# Editing a minibinder against a DUF1830 domain-containing protein

The binder covers a surface of strands and adjoining loops on a DUF1830 domain-containing protein from Cyanobacteriota, where aromatic and methionine side chains lie among charged ones. The starting design is a mostly helical, 94-residue minibinder. Every structure and binding effect here comes from computation, not experiment.

Target sequence: MLCCYVNGTSKMLMARIANIPDWRFERVIFPEERLLFEAPPHAKLEIHRNTEMGTILSDSIPCRYLRVSKISDSNRVVLSSKIA

Starting binder: MSYELFGGGSPEELKKEVERIRKFAEGMSEEEAKEKAEEAFIISVKIEENRNNPKEMIKLLIELAKIYKKYFKKYEEDFENLLKFKKNELKKLQ

This is the structural model for those sequences.
């Protein structure tokens, strides 16, 4: 399932999937950056902010709510991942 | 397997990493950004290969964060905080 998350804040964030044991995911997202990623249907995307005092969990979003669709080749969505 | 050492992801993903570094690492030339993007991309591919190995993934994230701290001076404090947190996570897995 192809997903998209946009960091609409002015802060650096950490995006994390940790609820699927064999699908761990962690990525830095800079302000206004768009993150495209693959996720299984039951994955949750955690949004963390790292502070001097520790990590603050700002959000936990079911990845199914972040799904983007590739309906046809005429769409502007381009393949962004390759399986080795 | 040899392609894993040369950044086994897609050329489009590497190009996006170059663009990311140029956008957020001010004052970096295109040639510097390509070199730094390749270094970071190799580690990112290894992270993706270790989705079921949290100890190794955390080690690789620490390595990547050290590199990003050097490139992204505007976010140096953010990466320092991330490094402290990830090093603590690694100790808990000992």
């Amino acid at each position: 399932m192809l997903c998209c998350y946009v960091n609409g804040t002015s802060k650096m964030l950490m995006a994390r999937i940790a609820n699927i044991p064999d699908w761990r995911f962690e990525r830095v997202i800079f302000p206004e950056e768009r993150l495209l990623f693959e996720a299984p249907p039951h994955a949750k995307l955690e949004i963390h902010r790292n502070t001097e005092m520790g990590t603050i969990l700002s959000d936990s979003i079911p990845c199914r709510y972040l799904r983007v669709s590739k309906i046809s080749d005429s769409n502007r969505v381009v393949l962004s991942s390759k399986i080795a | 397997m040899s392609y894993e050492l040369f950044g086994g992801g897609s050329p489009e993903e590497l190009k996006k990493e170059v663009e990311r570094i140029r956008k957020f690492a001010e004052g970096m030339s295109e040639e510097e950004a390509k070199e730094k993007a390749e270094e970071a991309f190799i580690i990112s591919v290894k992270i993706e290969e270790n989705r079921n190995n949290p100890k190794e993934m955390i080690k690789l994230l620490i390595e990547l964060a050290k590199i990003y701290k050097k490139y992204f001076k505007k976010y140096e404090e953010d990466f320092e905080n991330l490094l402290k947190f990830k090093k603590n996570e690694l100790k808990k897995l000992q």

Each round edits the reference, meaning the best design so far.

## Round 1: Asn52Lys and Leu61Arg

Binder loop residue Asn52 touches target Asp22, and Leu61 in helix 3 lies against target Glu26. The variant's predicted binding is on par with that of the reference, which stays.

Lys52 finds no steady partner, while Arg61 hydrogen-bonds to the target backbone at Arg24 and Glu26. The binder shifts and loses polar contacts elsewhere, so gains and losses may cancel.

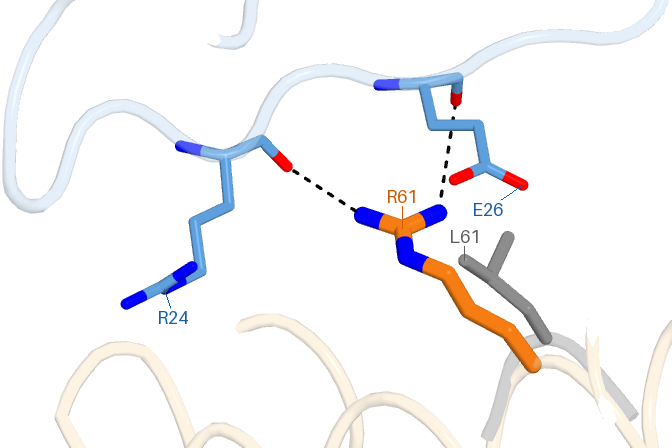
Leu61Arg near target Arg24 and Glu26, with the old side chain gray, the new one orange and target residues blue. These views use one predicted model apiece and draw its polar contacts as dashes; the text follows the consensus of the predictions, so the two can differ.

## Round 2: Arg20Glu and Phe24Glu

Both helix 1 residues touch target Phe30 and Glu33. Arg20 also forms a salt bridge with that glutamate and hydrogen-bonds to the backbone of target Val28. Given these edits, the binder is predicted to bind far worse.

Those contacts disappear. Glu20 sits near target Glu33, suggesting that repulsion compounds the loss of aromatic packing.

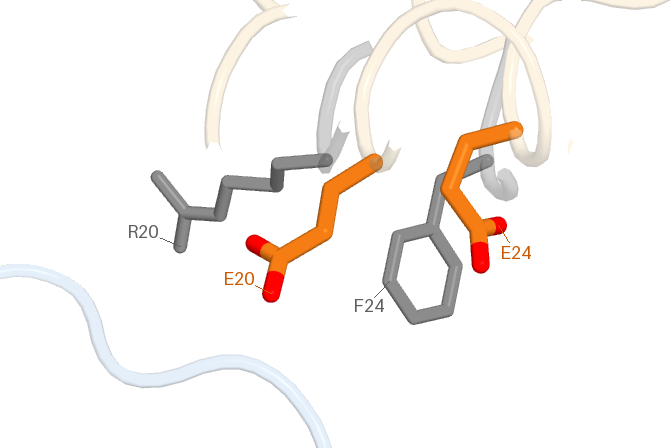
Arg20Glu and Phe24Glu, with the old binder laid onto the new pose and no target residue close enough to draw.

## Round 3: Arg51His and Phe72Tyr

In the binder's loops, Arg51 rests against target Trp23 and pairs backbones with target Arg24, while Phe72 meets target Phe30. As far as predicted binding goes, the pair is detrimental.

Both replacements keep these contacts, so the local picture explains little. The cost may come from a shifted pose that breaks binder Arg20's hydrogen bond to target Val28.

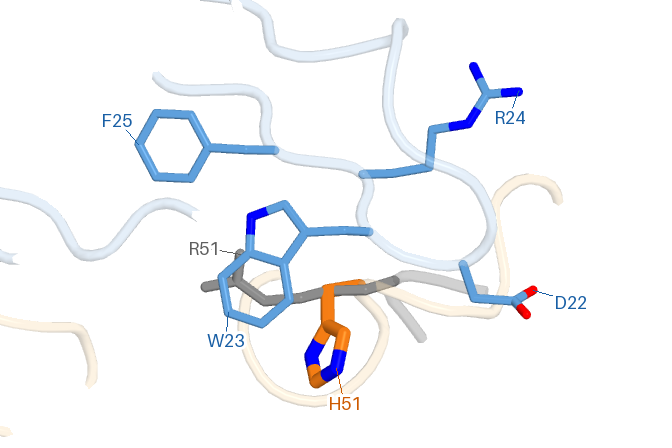
Arg51His beside target Asp22, Trp23, Arg24 and Phe25.

## Round 4: Glu48Asp and Phe79Lys

Glu48 in helix 2 forms a salt bridge with target Arg27, and Phe79 in helix 4 nestles against target Met12, Val28 and Phe30. Placed in the reference, these edits shift predicted binding very unfavorably.

The variant cannot be positioned reliably, leaving its contacts unknown. Putting a charged lysine on a hydrophobic patch is a plausible cause, though the shorter acid may contribute.

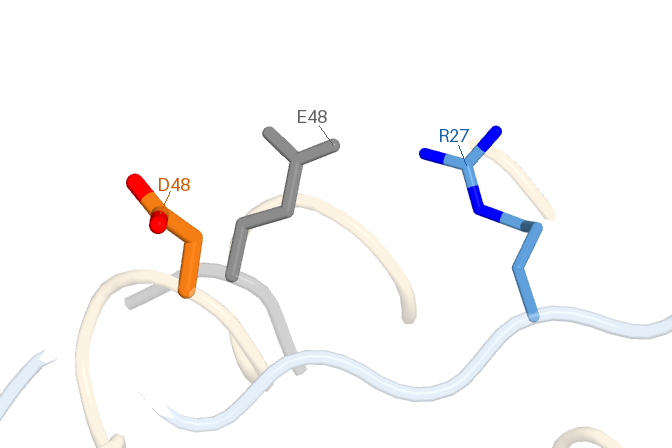
Glu48Asp near target Arg27, with the variant laid onto the earlier design's pose.

## Round 5: Arg51Glu and Phe72Leu

Binder Arg51 contacts target Trp23 and Arg24, and binder Phe72 contacts target Phe30. This variant is expected to bind far less avidly than the reference.

Glu51 keeps the backbone pairing and gains a salt bridge to target Arg27, but leaves target Trp23. Leu72 still reaches target Phe30. The new charge pair apparently cannot offset the altered packing and shifted pose.

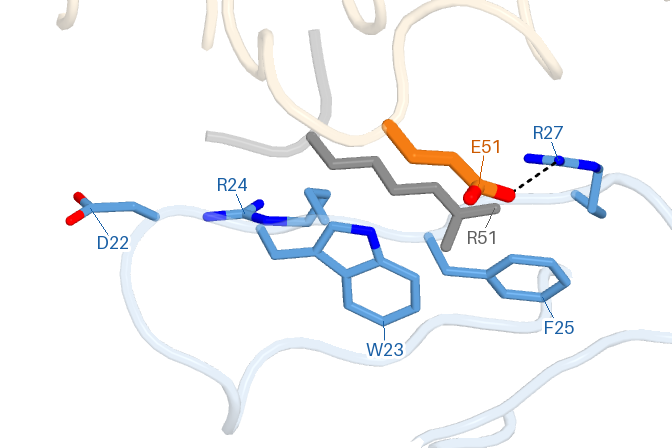
Arg51Glu among target residues including Trp23, Arg24 and Arg27.

## Round 6: Arg20Glu and Phe72Ser

Both binder residues touch target Phe30, and Arg20 also holds target Val28 and Glu33. Computed binding for this variant is far weaker than that of the reference.

Neither replacement keeps a steady contact, and the binder moves. Removing large side chains from around target Phe30 probably undermines the hydrophobic interface.

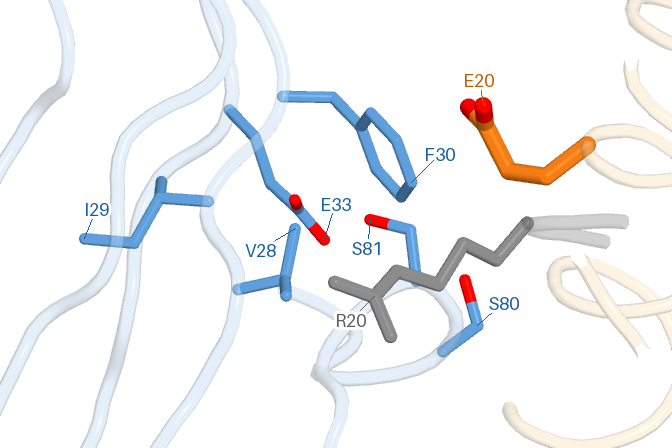
Arg20Glu with target residues including Val28, Phe30 and Glu33.

## Round 7: Glu4Gln and Glu48His

Glu4, in the binder's strand, has no steady target contact, while Glu48 pairs with target Arg27. With these edits, the binder is predicted to bind better, and both carry forward into the new reference.

In a shifted pose, Gln4 makes a backbone-to-backbone hydrogen bond with target Leu36, and His48 trades the salt bridge for contact with target Trp23. The backbone pairing, ring packing or reduced negative charge could each help, and neither edit can be credited alone.

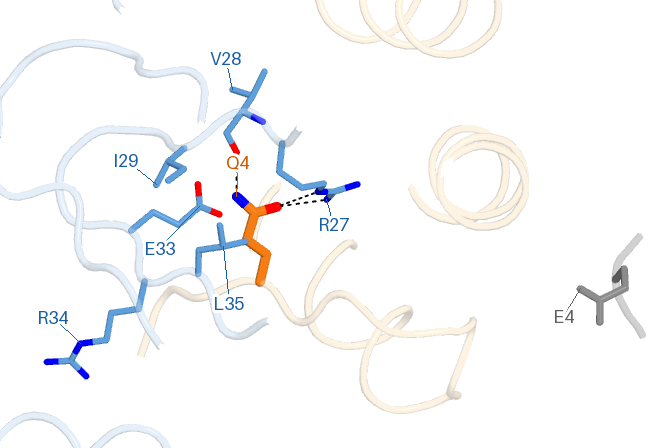
Glu4Gln near target residues including Glu33, Arg34 and Leu35, with the old binder laid onto the new pose.

## Round 8: Gln4Leu and Arg20Trp

Binder Gln4 pairs with target Leu36, and binder Arg20 engages target Val28, Phe30 and Glu33. For predicted binding, these edits are highly detrimental.

Leu4 only grazes target Leu36 and Glu38. Trp20 lies against target Phe30, Glu32 and Glu33 without the salt bridge or hydrogen bond, suggesting that bulk is a poor substitute for arginine's polar contacts.

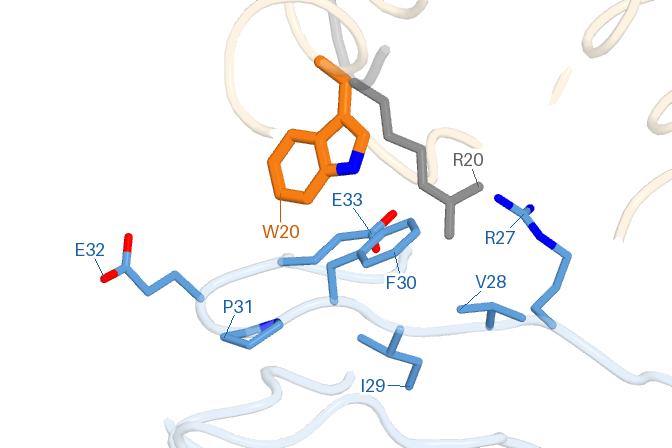
Arg20Trp beside target residues including Val28, Phe30, Glu32 and Glu33.

## Round 9: Asn81Tyr and Glu89Ile

On helix 4, Asn81 touches target Asn50, Thr51 and Glu52, and Glu89 forms a salt bridge with target Arg16. Introduced into the reference, the pair shifts modelled binding sharply for the worse.

Neither new residue holds the target, and the displaced binder also lets go of target Trp23. This polar stretch may be unsuited to larger or greasier side chains.

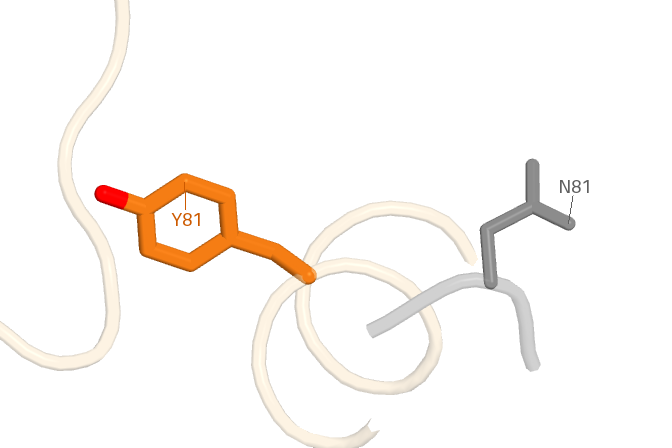
Asn81Tyr, with the old binder laid onto the new pose and no target residue near enough to show.

## Round 10: Leu82Tyr and Phe85Lys

Also on helix 4, Leu82 meets target Met14 and Asn50, and Phe85 meets target Thr55. The variant is predicted to bind about as well as the reference and is not kept.

Tyr82 hydrogen-bonds to target Glu26, and Lys85 to the target's own His48. Possible repulsion between Lys85 and target Arg16, along with lost packing at binder Asn81, may offset these gains.

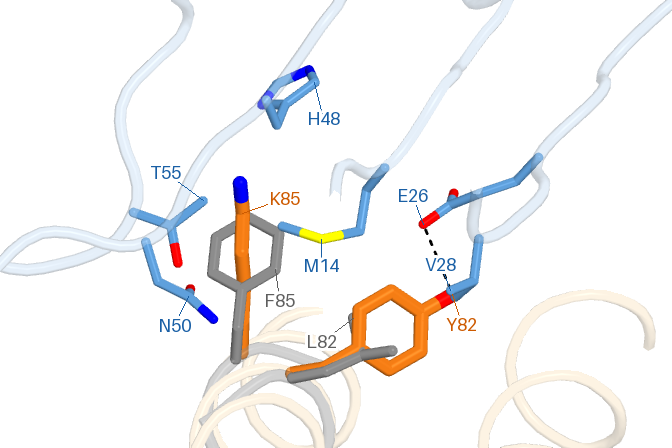
Leu82Tyr and Phe85Lys with target residues including Met14, Glu26, His48 and Thr55.

## Round 11: Arg51Glu and Phe79Tyr

Binder Arg51 sits at target Trp23 and Arg24, while binder Phe79 covers target Met12, Val28 and Phe30. This variant's expected binding is far weaker than the reference's.

No dependable complex emerges, so contacts cannot explain the drop. Burying a hydroxyl may be costly, but Arg51Glu also accompanies the large loss in round 5.

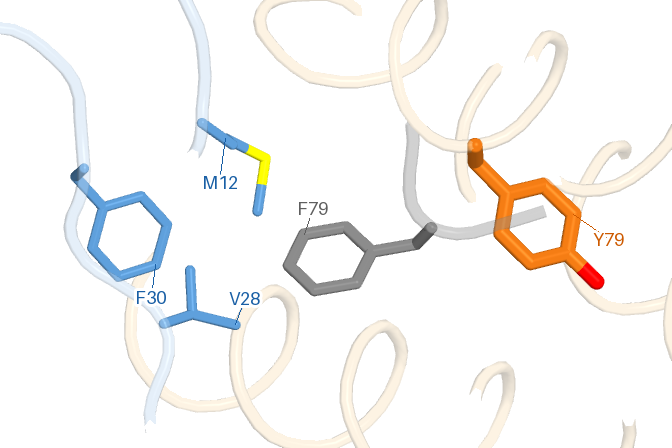
Phe79Tyr with target Met12, Val28 and Phe30.

## Round 12: Pro54Trp and Leu61Met

In helix 3, Pro54 touches target Arg24 and Leu61 touches target Glu26. If the binder receives these edits, it is expected to bind worse.

Both contacts persist, and Trp54 also reaches target Arg16, so the contacts offer no clear explanation. Proline may help shape the beginning of this helix.

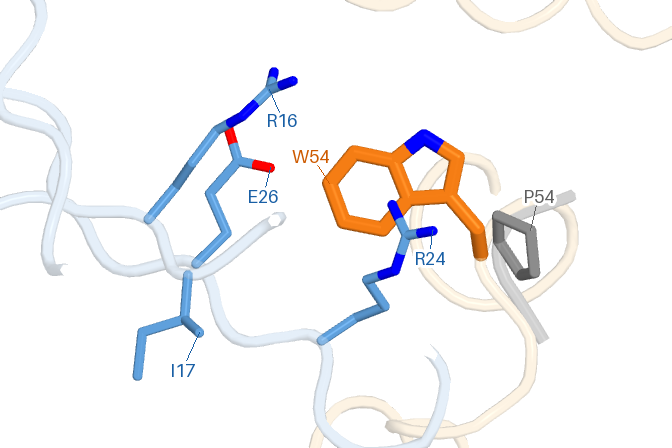
Pro54Trp near target Arg16, Ile17, Arg24 and Glu26.

## Round 13: Arg51Ile and Pro54Trp

Both binder residues contact target Arg24, and Arg51 also leans on target Trp23. In terms of computed binding, the combination is strongly detrimental.

Trp54 still touches target Arg24, but Ile51 disengages, and binder His48 and Asn52 lose their packing. A larger loss than in round 12, which shares Pro54Trp, suggests that Arg51 helps seat this loop.

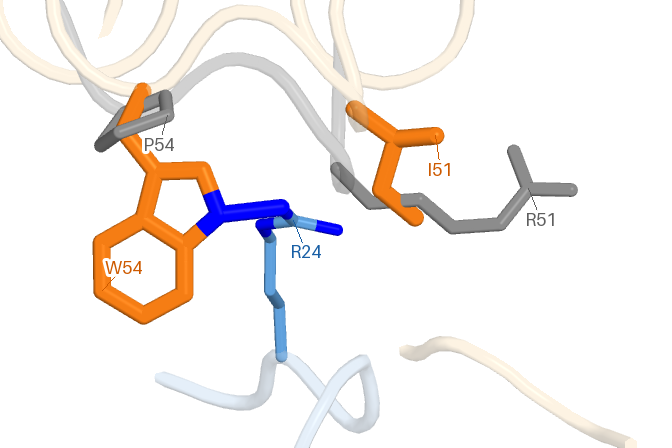
Arg51Ile and Pro54Trp near target Arg24, with the old binder laid onto the new pose.

## Round 14: Phe72Ser and Lys86Asn

Binder Phe72 touches target Phe30. Lys86 in helix 4 forms a salt bridge with target Glu26, close to target Arg16. Placed in the reference, these edits move predicted binding steeply downward.

The binding arrangement is too uncertain to read. Giving up both an aromatic contact and a charge pair is a likely reason for the loss.

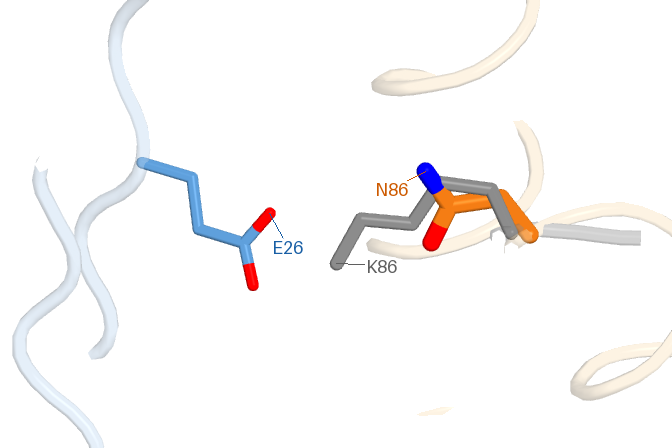
Lys86Asn near target Glu26, with the variant laid onto the earlier design's pose.

## Round 15: Gln4Asp and Leu82Val

Binder Gln4 pairs backbones with target Leu36, and binder Leu82 touches target Met14 and Asn50. The variant is expected to bind about as avidly as the reference, which stays.

Val82 preserves both contacts. Asp4 loses the backbone bond, suggesting that it is dispensable, although a new hydrogen bond from binder Asn81 to target Asn50 may compensate.

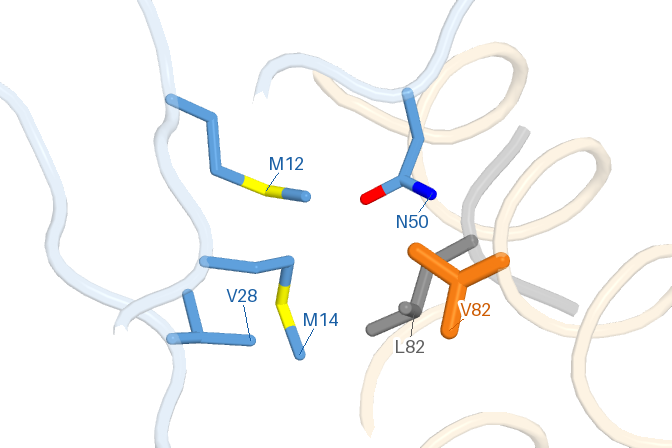
Leu82Val with target Met12, Met14, Val28 and Asn50.

## Round 16: Val45Ile and Met57Phe

Val45 in helix 2 has no steady target contact, while Met57 in helix 3 lies across target Arg24, Phe25 and Glu26. The variant's predicted binding is stronger than that of the reference, and both edits are kept.

Phe57 covers the same residues, Ile45 still lacks a steady target partner, and binder Arg51 gains a hydrogen bond to target Arg24. The rigid ring may fit better, or isoleucine may firm up the binder internally.

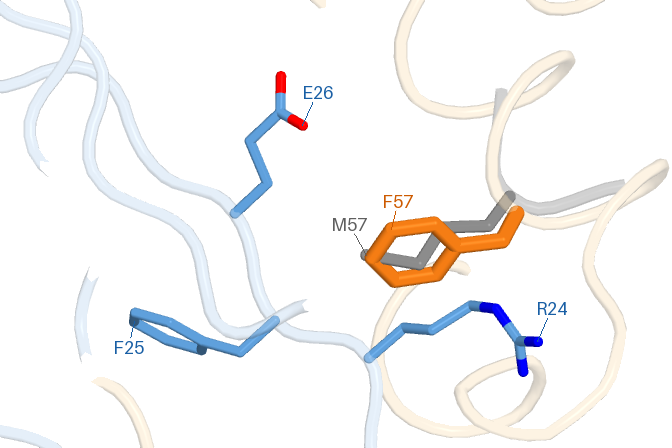
Met57Phe against target Arg24, Phe25 and Glu26.

## The design with Glu4Gln, Val45Ile, Glu48His and Met57Phe

The best design overall combines rounds 7 and 16. Its interface is modelled confidently, and it is predicted to bind far better than the start.

Final binder: MSYQLFGGGSPEELKKEVERIRKFAEGMSEEEAKEKAEEAFIISIKIHENRNNPKEFIKLLIELAKIYKKYFKKYEEDFENLLKFKKNELKKLQ

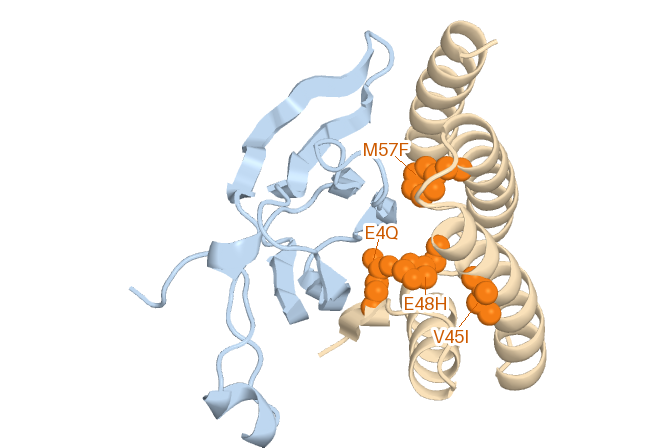
The final complex, with the target pale blue, the binder pale orange and side chains that differ from the start as orange spheres.

## What this target wants

Because the edits come in pairs, preferences at single positions are inferences. Around target Met12, Val28 and Phe30, the predictions favor phenylalanines at binder positions 24, 72 and 79, with binder Arg20 bridging to target Glu33. Along target Trp23 to Glu26, they favor binder His48, Arg51, Pro54 and Phe57. On helix 4, they favor a small polar residue at 81, lysine at 86 facing target Glu26, and glutamate at 89 facing target Arg16.

Binder positions 4, 52, 61, 82 and 85 appear to tolerate some change, though added hydrogen bonds do not reliably improve predicted binding. The predictions argue against an acid facing target Glu33, replacing binder Arg20 or Arg51, and putting small polar or charged side chains against the hydrophobic patch around target Phe30.